Designing a minibinder against an AsnC-type protein

How can a small protein grip a surface where greasy side chains, charged groups and bare backbone lie side by side? Each needs a different partner to compensate for the water it gives up. That was the problem posed by a site of helix, strand and loop on an HTH AsnC-type domain-containing protein from Actinomycetota.

The target sequence: MDALDDAILRELTADARVPFRELGERVGLSANAAAARVRRMQSDGTIRGFTVVRGSSAGSSAAGLEVFVEVRLADGTTNEAFTAALSSGFDEVLDAVHVTGGYDYLLHAVVRDPAALDALVRRLKRAAGAAQTFTRLALRGT

The starting minibinder, 93 residues long: RVRYRYPDPDGRTYRFRNGRLDESLLADSARVRDGRVTVVADGRTYTLRLVAGVRDDDNPLFFAVPEDDSDPDLLFILQITRDEVYLYKYRAR

Co-folded model of the target and the binder:
Amino acid sequence: MDALDDAILRELTADARVPFRELGERVGLSANAAAARVRRMQSDGTIRGFTVVRGSSAGSSAAGLEVFVEVRLADGTTNEAFTAALSSGFDEVLDAVHVTGGYDYLLHAVVRDPAALDALVRRLKRAAGAAQTFTRLALRGT
Amino acid sequence: RVRYRYPDPDGRTYRFRNGRLDESLLADSARVRDGRVTVVADGRTYTLRLVAGVRDDDNPLFFAVPEDDSDPDLLFILQITRDEVYLYKYRAR
Repeated sequence: MDALDDAILRELTADARVPFRELGERVGLSANAAAARVRRMQSDGTIRGFTVVRGSSAGSSAAGLEVFVEVRLADGTTNEAFTAALSSGFDEVLDAVHVTGGYDYLLHAVVRDPAALDALVRRLKRAAGAAQTFTRLALRGT
Repeated sequence: RVRYRYPDPDGRTYRFRNGRLDESLLADSARVRDGRVTVVADGRTYTLRLVAGVRDDDNPLFFAVPEDDSDPDLLFILQITRDEVYLYKYRAR
């Protein structure tokens, strides 16, 4: 990773749809040189992909509760076992991040209603090796 | 003996998108009993009807609405920790 790769990544983070000619002009490369660097970064995993950020519609009946759940793993539960369990049975969990502090993971999840949230917390303890959880509701729209 | 008796889920789907938080208060006291939530915060008393709860041993959560059904979009969330009780007044639509 050199300074030109970093500059390309910054530009693509701001505008992933920028044409290679314009990208090259912004970072001091030809279009072909910029494209070659982007191709290399895609092939070596530096760029893992592109996505869209979906908005929400006014009046949408979108899903109910967005939560962040701090998890402390039970003794003997490895990080690999926990993340494997999440991947195989927890469609509600959008992201899991290993964190510092008194908890091991911060989970980002969406569930339909409070009963589904209660069920998620119980399943984390029974099936994924969580010893403790601390649930925070995301209160968006403020 | 019953300490945090959680009601049956009311089946509602709560939406937090497009809503807003009106207040976030540190409560002076709270009681959750017999389907009712009574909270004293910021010199006011809130008497609310309990509609759902989430059993987390360290920080139970309770969802409540105005007892008189005067504002169907209004949702109160009570979070109880070891040391503190938080009350959130949220418009959930």

All the structures and effects on binding described here came from computational prediction, with none measured at the bench. Each step mutated the best design so far, the incumbent, and was judged against it.

The first step changed arginine 55 to proline in a binder loop, and the predicted effect was positive. Arginine had formed a salt bridge and a backbone hydrogen bond with target Asp118, but sat near the like charge of target Arg122. Proline simply rested against Asp118, while binder Asp56 left target Thr133 to pair with Arg122 and hydrogen-bond to target Lys125. Less repulsion between arginines and a stiffer loop may have outweighed the lost bonds. This design became the incumbent.

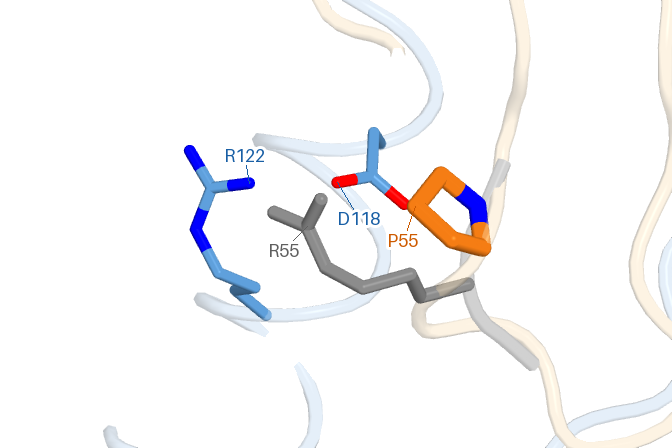
Arginine 55 (gray, the old side chain) to proline (orange, the new), with target Asp118 and Arg122 in blue. Throughout, dashed lines are the polar contacts of just the one model drawn; the text follows the consensus of the predictions, so the two can differ.

Next came phenylalanine 63 to leucine, on a binder strand, which ranked far lower. The ring had spanned target Leu65, Pro114 and Leu137. Leucine reached only Pro114, and the binder moved, suggesting that a smaller hydrophobic group could not fill this patch.

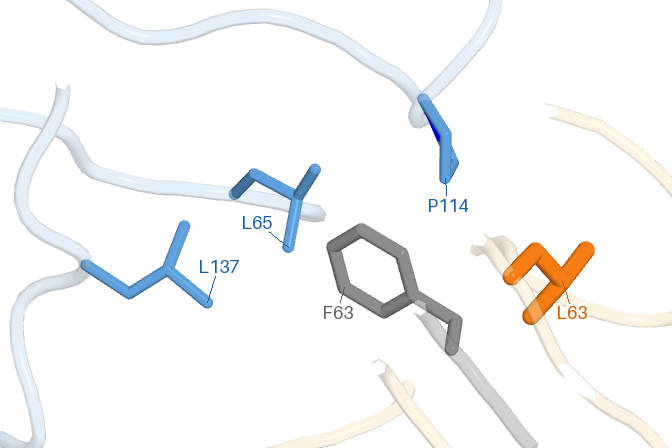
Phenylalanine 63 to leucine, with target Leu65, Pro114 and Leu137.

Changing aspartate 58 to proline had a strongly negative predicted effect. This loop residue had paired with target Lys125 and hydrogen-bonded to the backbone of target Thr133. Proline has neither the charge nor a backbone amide hydrogen, which may be why no reliable complex emerged.

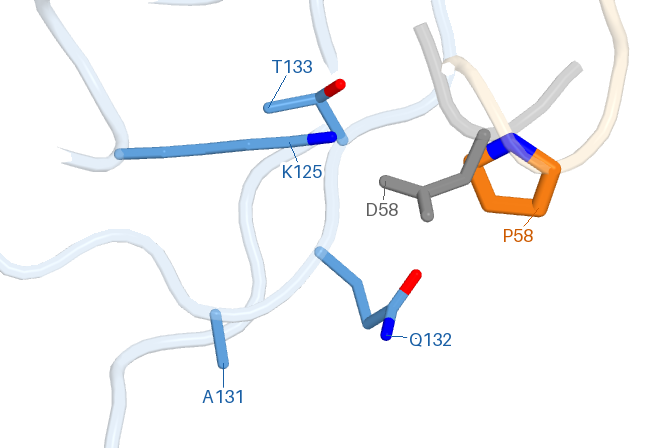
Aspartate 58 to proline, near target Lys125, Gln132 and Thr133.

In another loop, arginine 17 to tyrosine ranked worse. Arginine had only grazed target Arg140, whereas tyrosine lay against target Ala63 in an altered binding arrangement. The new contact apparently did not repay the rearrangement.

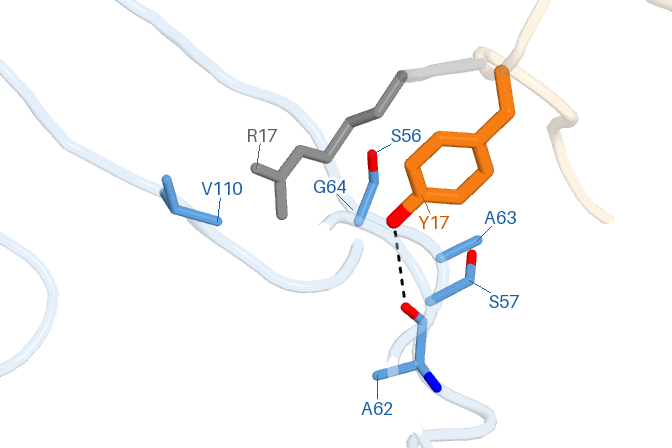
Arginine 17 to tyrosine, with target residues including Ala62, Ala63 and Gly64.

The fifth step turned proline 55 to phenylalanine, and the design ranked lower. The backbone hydrogen bond to target Asp118 returned, but binder Asp56 switched its salt bridge from target Arg122 to Lys125. Since phenylalanine is also uncharged, proline's advantage probably involved loop shape as well as charge removal.

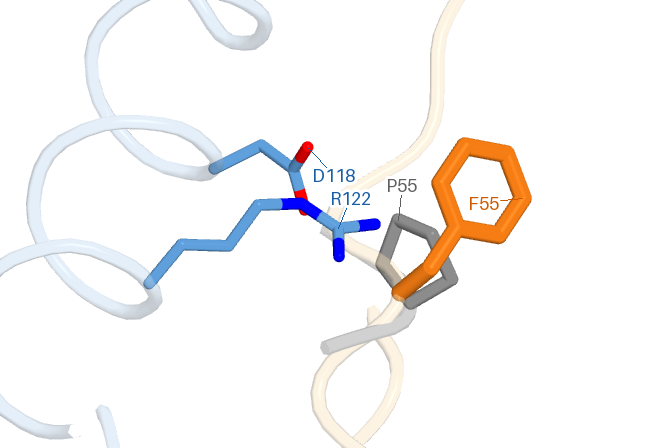
Proline 55 to phenylalanine, beside target Asp118 and Arg122.

Aspartate 8 to serine ranked higher and was carried forward. The mutation removed a negative charge from a loop, but neither residue touched the target consistently, so the contacts did not explain the gain.

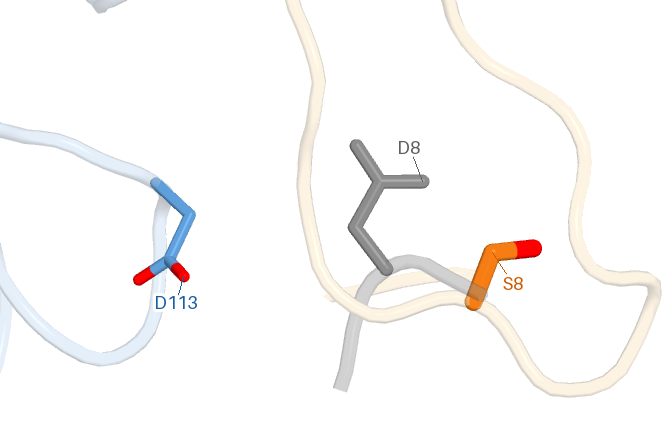
Aspartate 8 to serine, with target Asp113.

For arginine 93 to tyrosine, at the binder's C-terminus, the predicted effect was negative. Neither side chain held a lasting contact, and binder Ile77 even gained packing against target Leu137. The cause remained unclear.

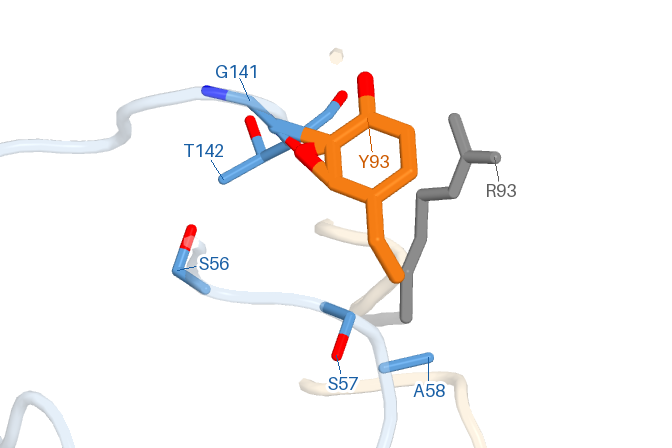
Arginine 93 to tyrosine, with target residues including Ser57, Gly141 and Thr142.

The eighth step combined leucine 61 to asparagine with glutamine 79 to histidine, and ranked far worse. Both strand residues had engaged target Thr135, leucine by packing and glutamine by a hydrogen bond to its backbone. The variant could not be placed with confidence. Lost hydrophobic surface, altered hydrogen-bond geometry or both could have been responsible.

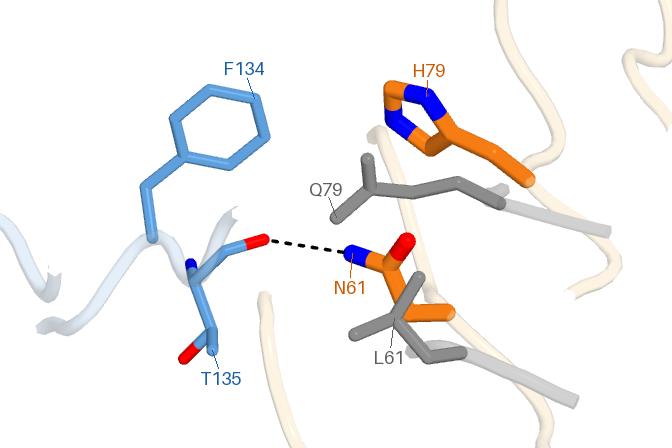
Leucine 61 to asparagine and glutamine 79 to histidine, with target Phe134 and Thr135.

Alanine 52 to histidine, on a strand, ranked much lower. Alanine's methyl group had sat against target Pro114. Histidine kept that contact, reached target Ala115 and hydrogen-bonded to target Asp118, yet the binder shifted and its Asp56 lost contacts with target Asp118 and Arg122. Extra bulk here seemed to cost the neighboring loop its grip.

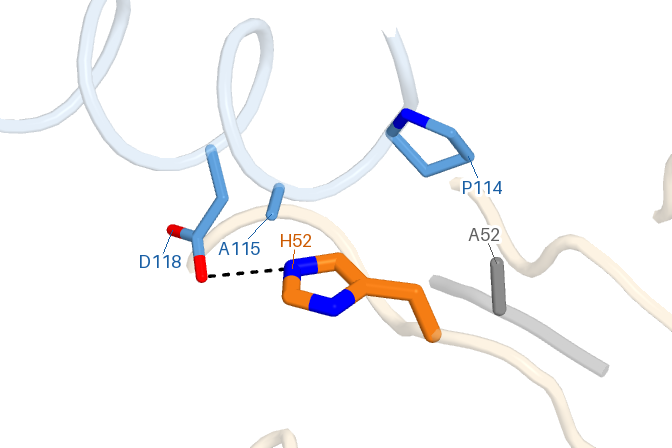
Alanine 52 to histidine, against target Pro114, Ala115 and Asp118.

Proline 55 to alanine then arrived with aspartate 57 to lysine, and the predicted effect was sharply negative. Binder Asp57 had nestled against target Val121 and Phe134 while hydrogen-bonding to target Thr133 and Thr135. Lysine's side chain cannot accept hydrogen bonds, and alanine would loosen the loop where proline had met target Asp118. Either change might explain why the variant found no convincing binding position.

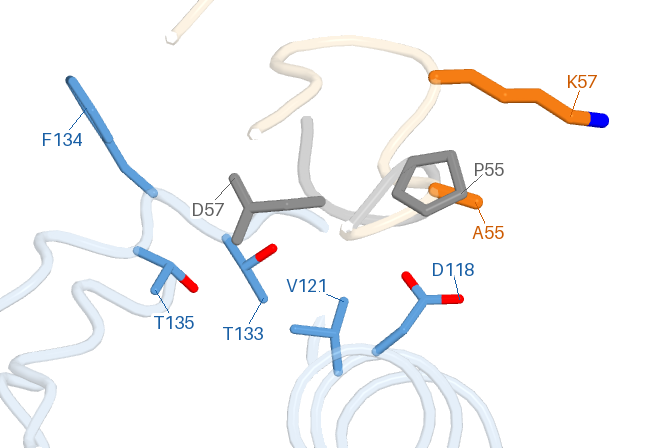
Proline 55 to alanine and aspartate 57 to lysine, overlaid on the earlier pose, with target Asp118, Val121, Thr133, Phe134 and Thr135.

With glycine 53 to valine, the design ranked far worse. This strand glycine had just brushed target Pro114 and Asp118. Valine made no stable contact, the binder repositioned, and its Asp56 left target Asp118 while bonding to target Lys125 and Thr133. Glycine may have permitted a backbone shape or close approach that branched valine could not.

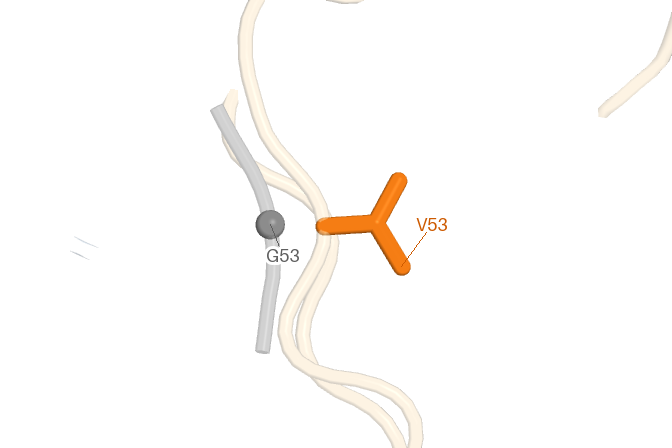
Glycine 53 to valine, with no target residue near enough to draw.

The twelfth step paired tyrosine 14 to phenylalanine with alanine 30 to valine. It ranked better, and both mutations entered the incumbent. Tyrosine had made no steady contact from its loop, but phenylalanine settled onto target Leu65 and Pro114. Nearby, binder Phe16 and Asn18 gained backbone-to-backbone hydrogen bonds with target Arg140. Losing the hydroxyl plausibly made the ring easier to bury. Strand position 30 had no regular contact before or after, although an indirect contribution could not be excluded.

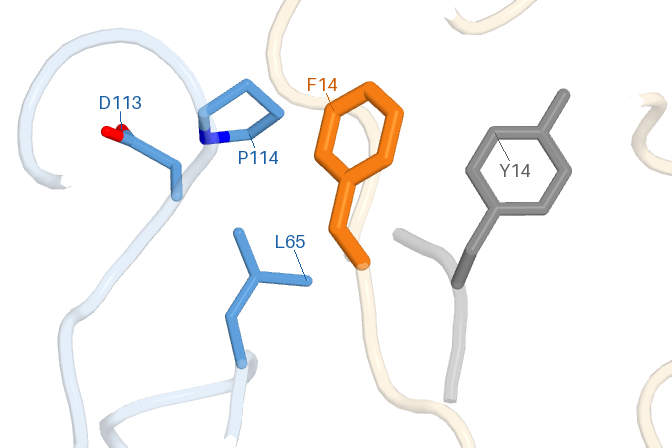
Tyrosine 14 to phenylalanine, with the old binder overlaid on the new pose, beside target Leu65, Asp113 and Pro114.

Phenylalanine 14 to tyrosine, together with serine 24 to glutamate, ranked far lower. The ring left target Leu65 and Pro114, the binder moved, and the backbone bonds to target Arg140 disappeared. Strand position 24 engaged the target in neither design. This strengthened the case against the hydroxyl, though the added charge might also have mattered.

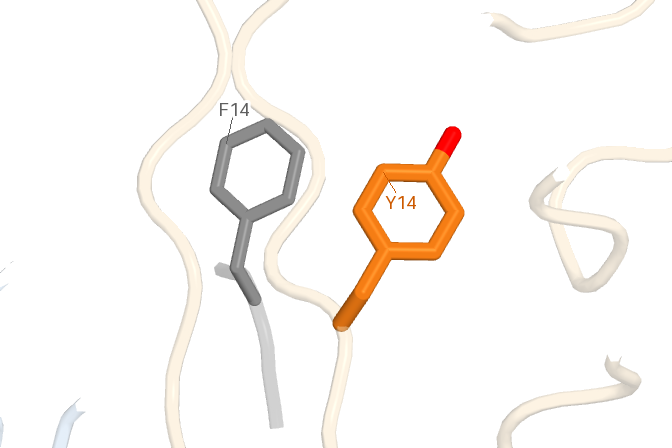
Phenylalanine 14 to tyrosine, with the old binder overlaid on the new pose and no target residue in drawing range.

The predicted effect of phenylalanine 14 to proline plus phenylalanine 16 to leucine was strongly negative. Between them, the rings had covered target Leu65, Pro114, Leu137 and Leu139. Neither replacement kept a steady contact, and the backbone pairing with target Arg140 was lost. Aromatic packing may have held this loop in position for those bonds.

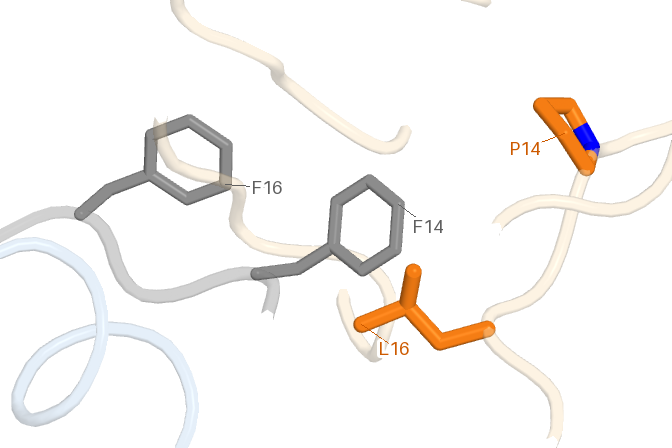
Phenylalanine 14 to proline and phenylalanine 16 to leucine, with the old binder overlaid on the new pose and no target residue close enough to show.

Glycine 19 to glutamine, combined with alanine 52 to tyrosine, ranked much worse. The loop glycine had skimmed the target's tail, Arg140 to Thr142, and alanine had touched target Pro114. No dependable complex was predicted. Crowding at binder position 52 would fit the histidine result, but the loss of glycine could have contributed.

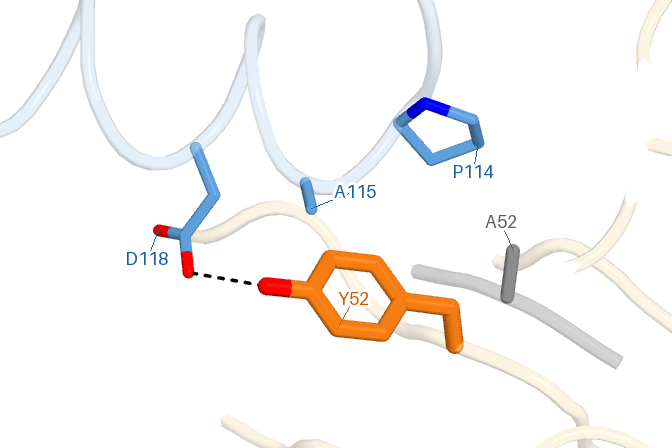
Alanine 52 to tyrosine, with target Pro114, Ala115 and Asp118.

Changing phenylalanine 63 to isoleucine ranked far lower. In the incumbent, the ring lay against target Pro114 and Leu137. Isoleucine scarcely reached Pro114, and binder Val54 lost its hold there too, despite gains elsewhere at target Leu139 and Arg140. As with leucine, the ring's reach and flat shape seemed to be what was missing.

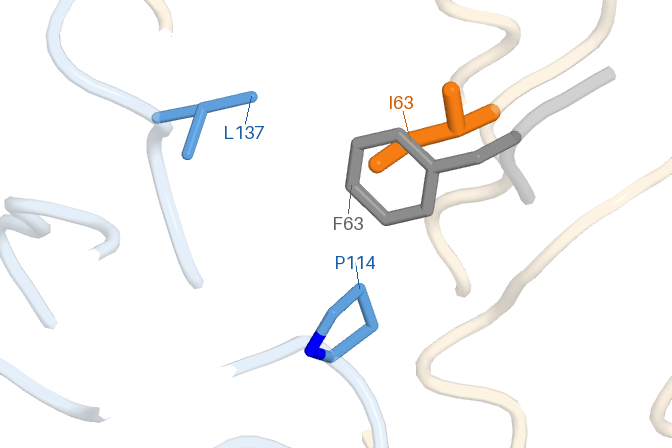
Phenylalanine 63 to isoleucine, with target Pro114 and Leu137.

The best design overall was the incumbent from the twelfth step, which ranked far higher than the start and had a confidently predicted interface. It carried aspartate 8 to serine, tyrosine 14 to phenylalanine, alanine 30 to valine and arginine 55 to proline.

Its sequence: RVRYRYPSPDGRTFRFRNGRLDESLLADSVRVRDGRVTVVADGRTYTLRLVAGVPDDDNPLFFAVPEDDSDPDLLFILQITRDEVYLYKYRAR

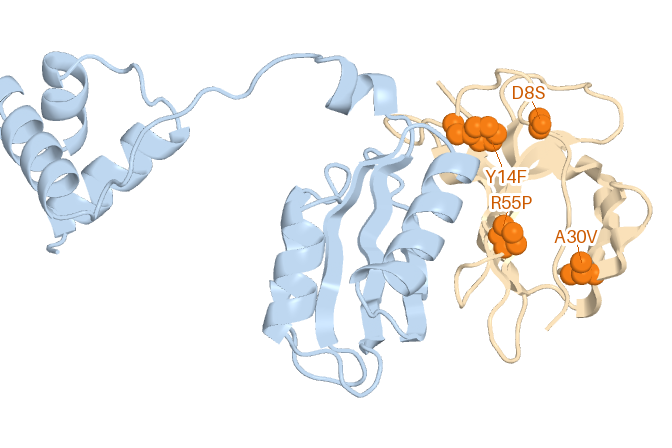
The final complex, with the target pale blue, the binder pale orange and the side chains that differ from the start as orange spheres.

So what did this target want? The predictions favored nonpolar aromatic rings at binder positions 14, 16 and 63, covering target Leu65, Pro114, Leu137 and Leu139, alongside backbone pairing with target Arg140. They also favored binder Pro55 followed by aspartates at 56 to 58, a stiffened acidic loop facing target Arg122, Lys125 and the strand from Thr133 to Thr135. The binder's hydrophobic Leu61 and hydrogen-bonding Gln79, tested only together, met that same strand.

The predictions disfavored bulk in place of binder Ala52 or Gly53, smaller aliphatic side chains at 63 and proline at 58. Paired mutations argued more tentatively against a hydroxyl on the ring at 14 and a positive charge at 57. A new contact was of little predicted value when it displaced the binder from those it already had.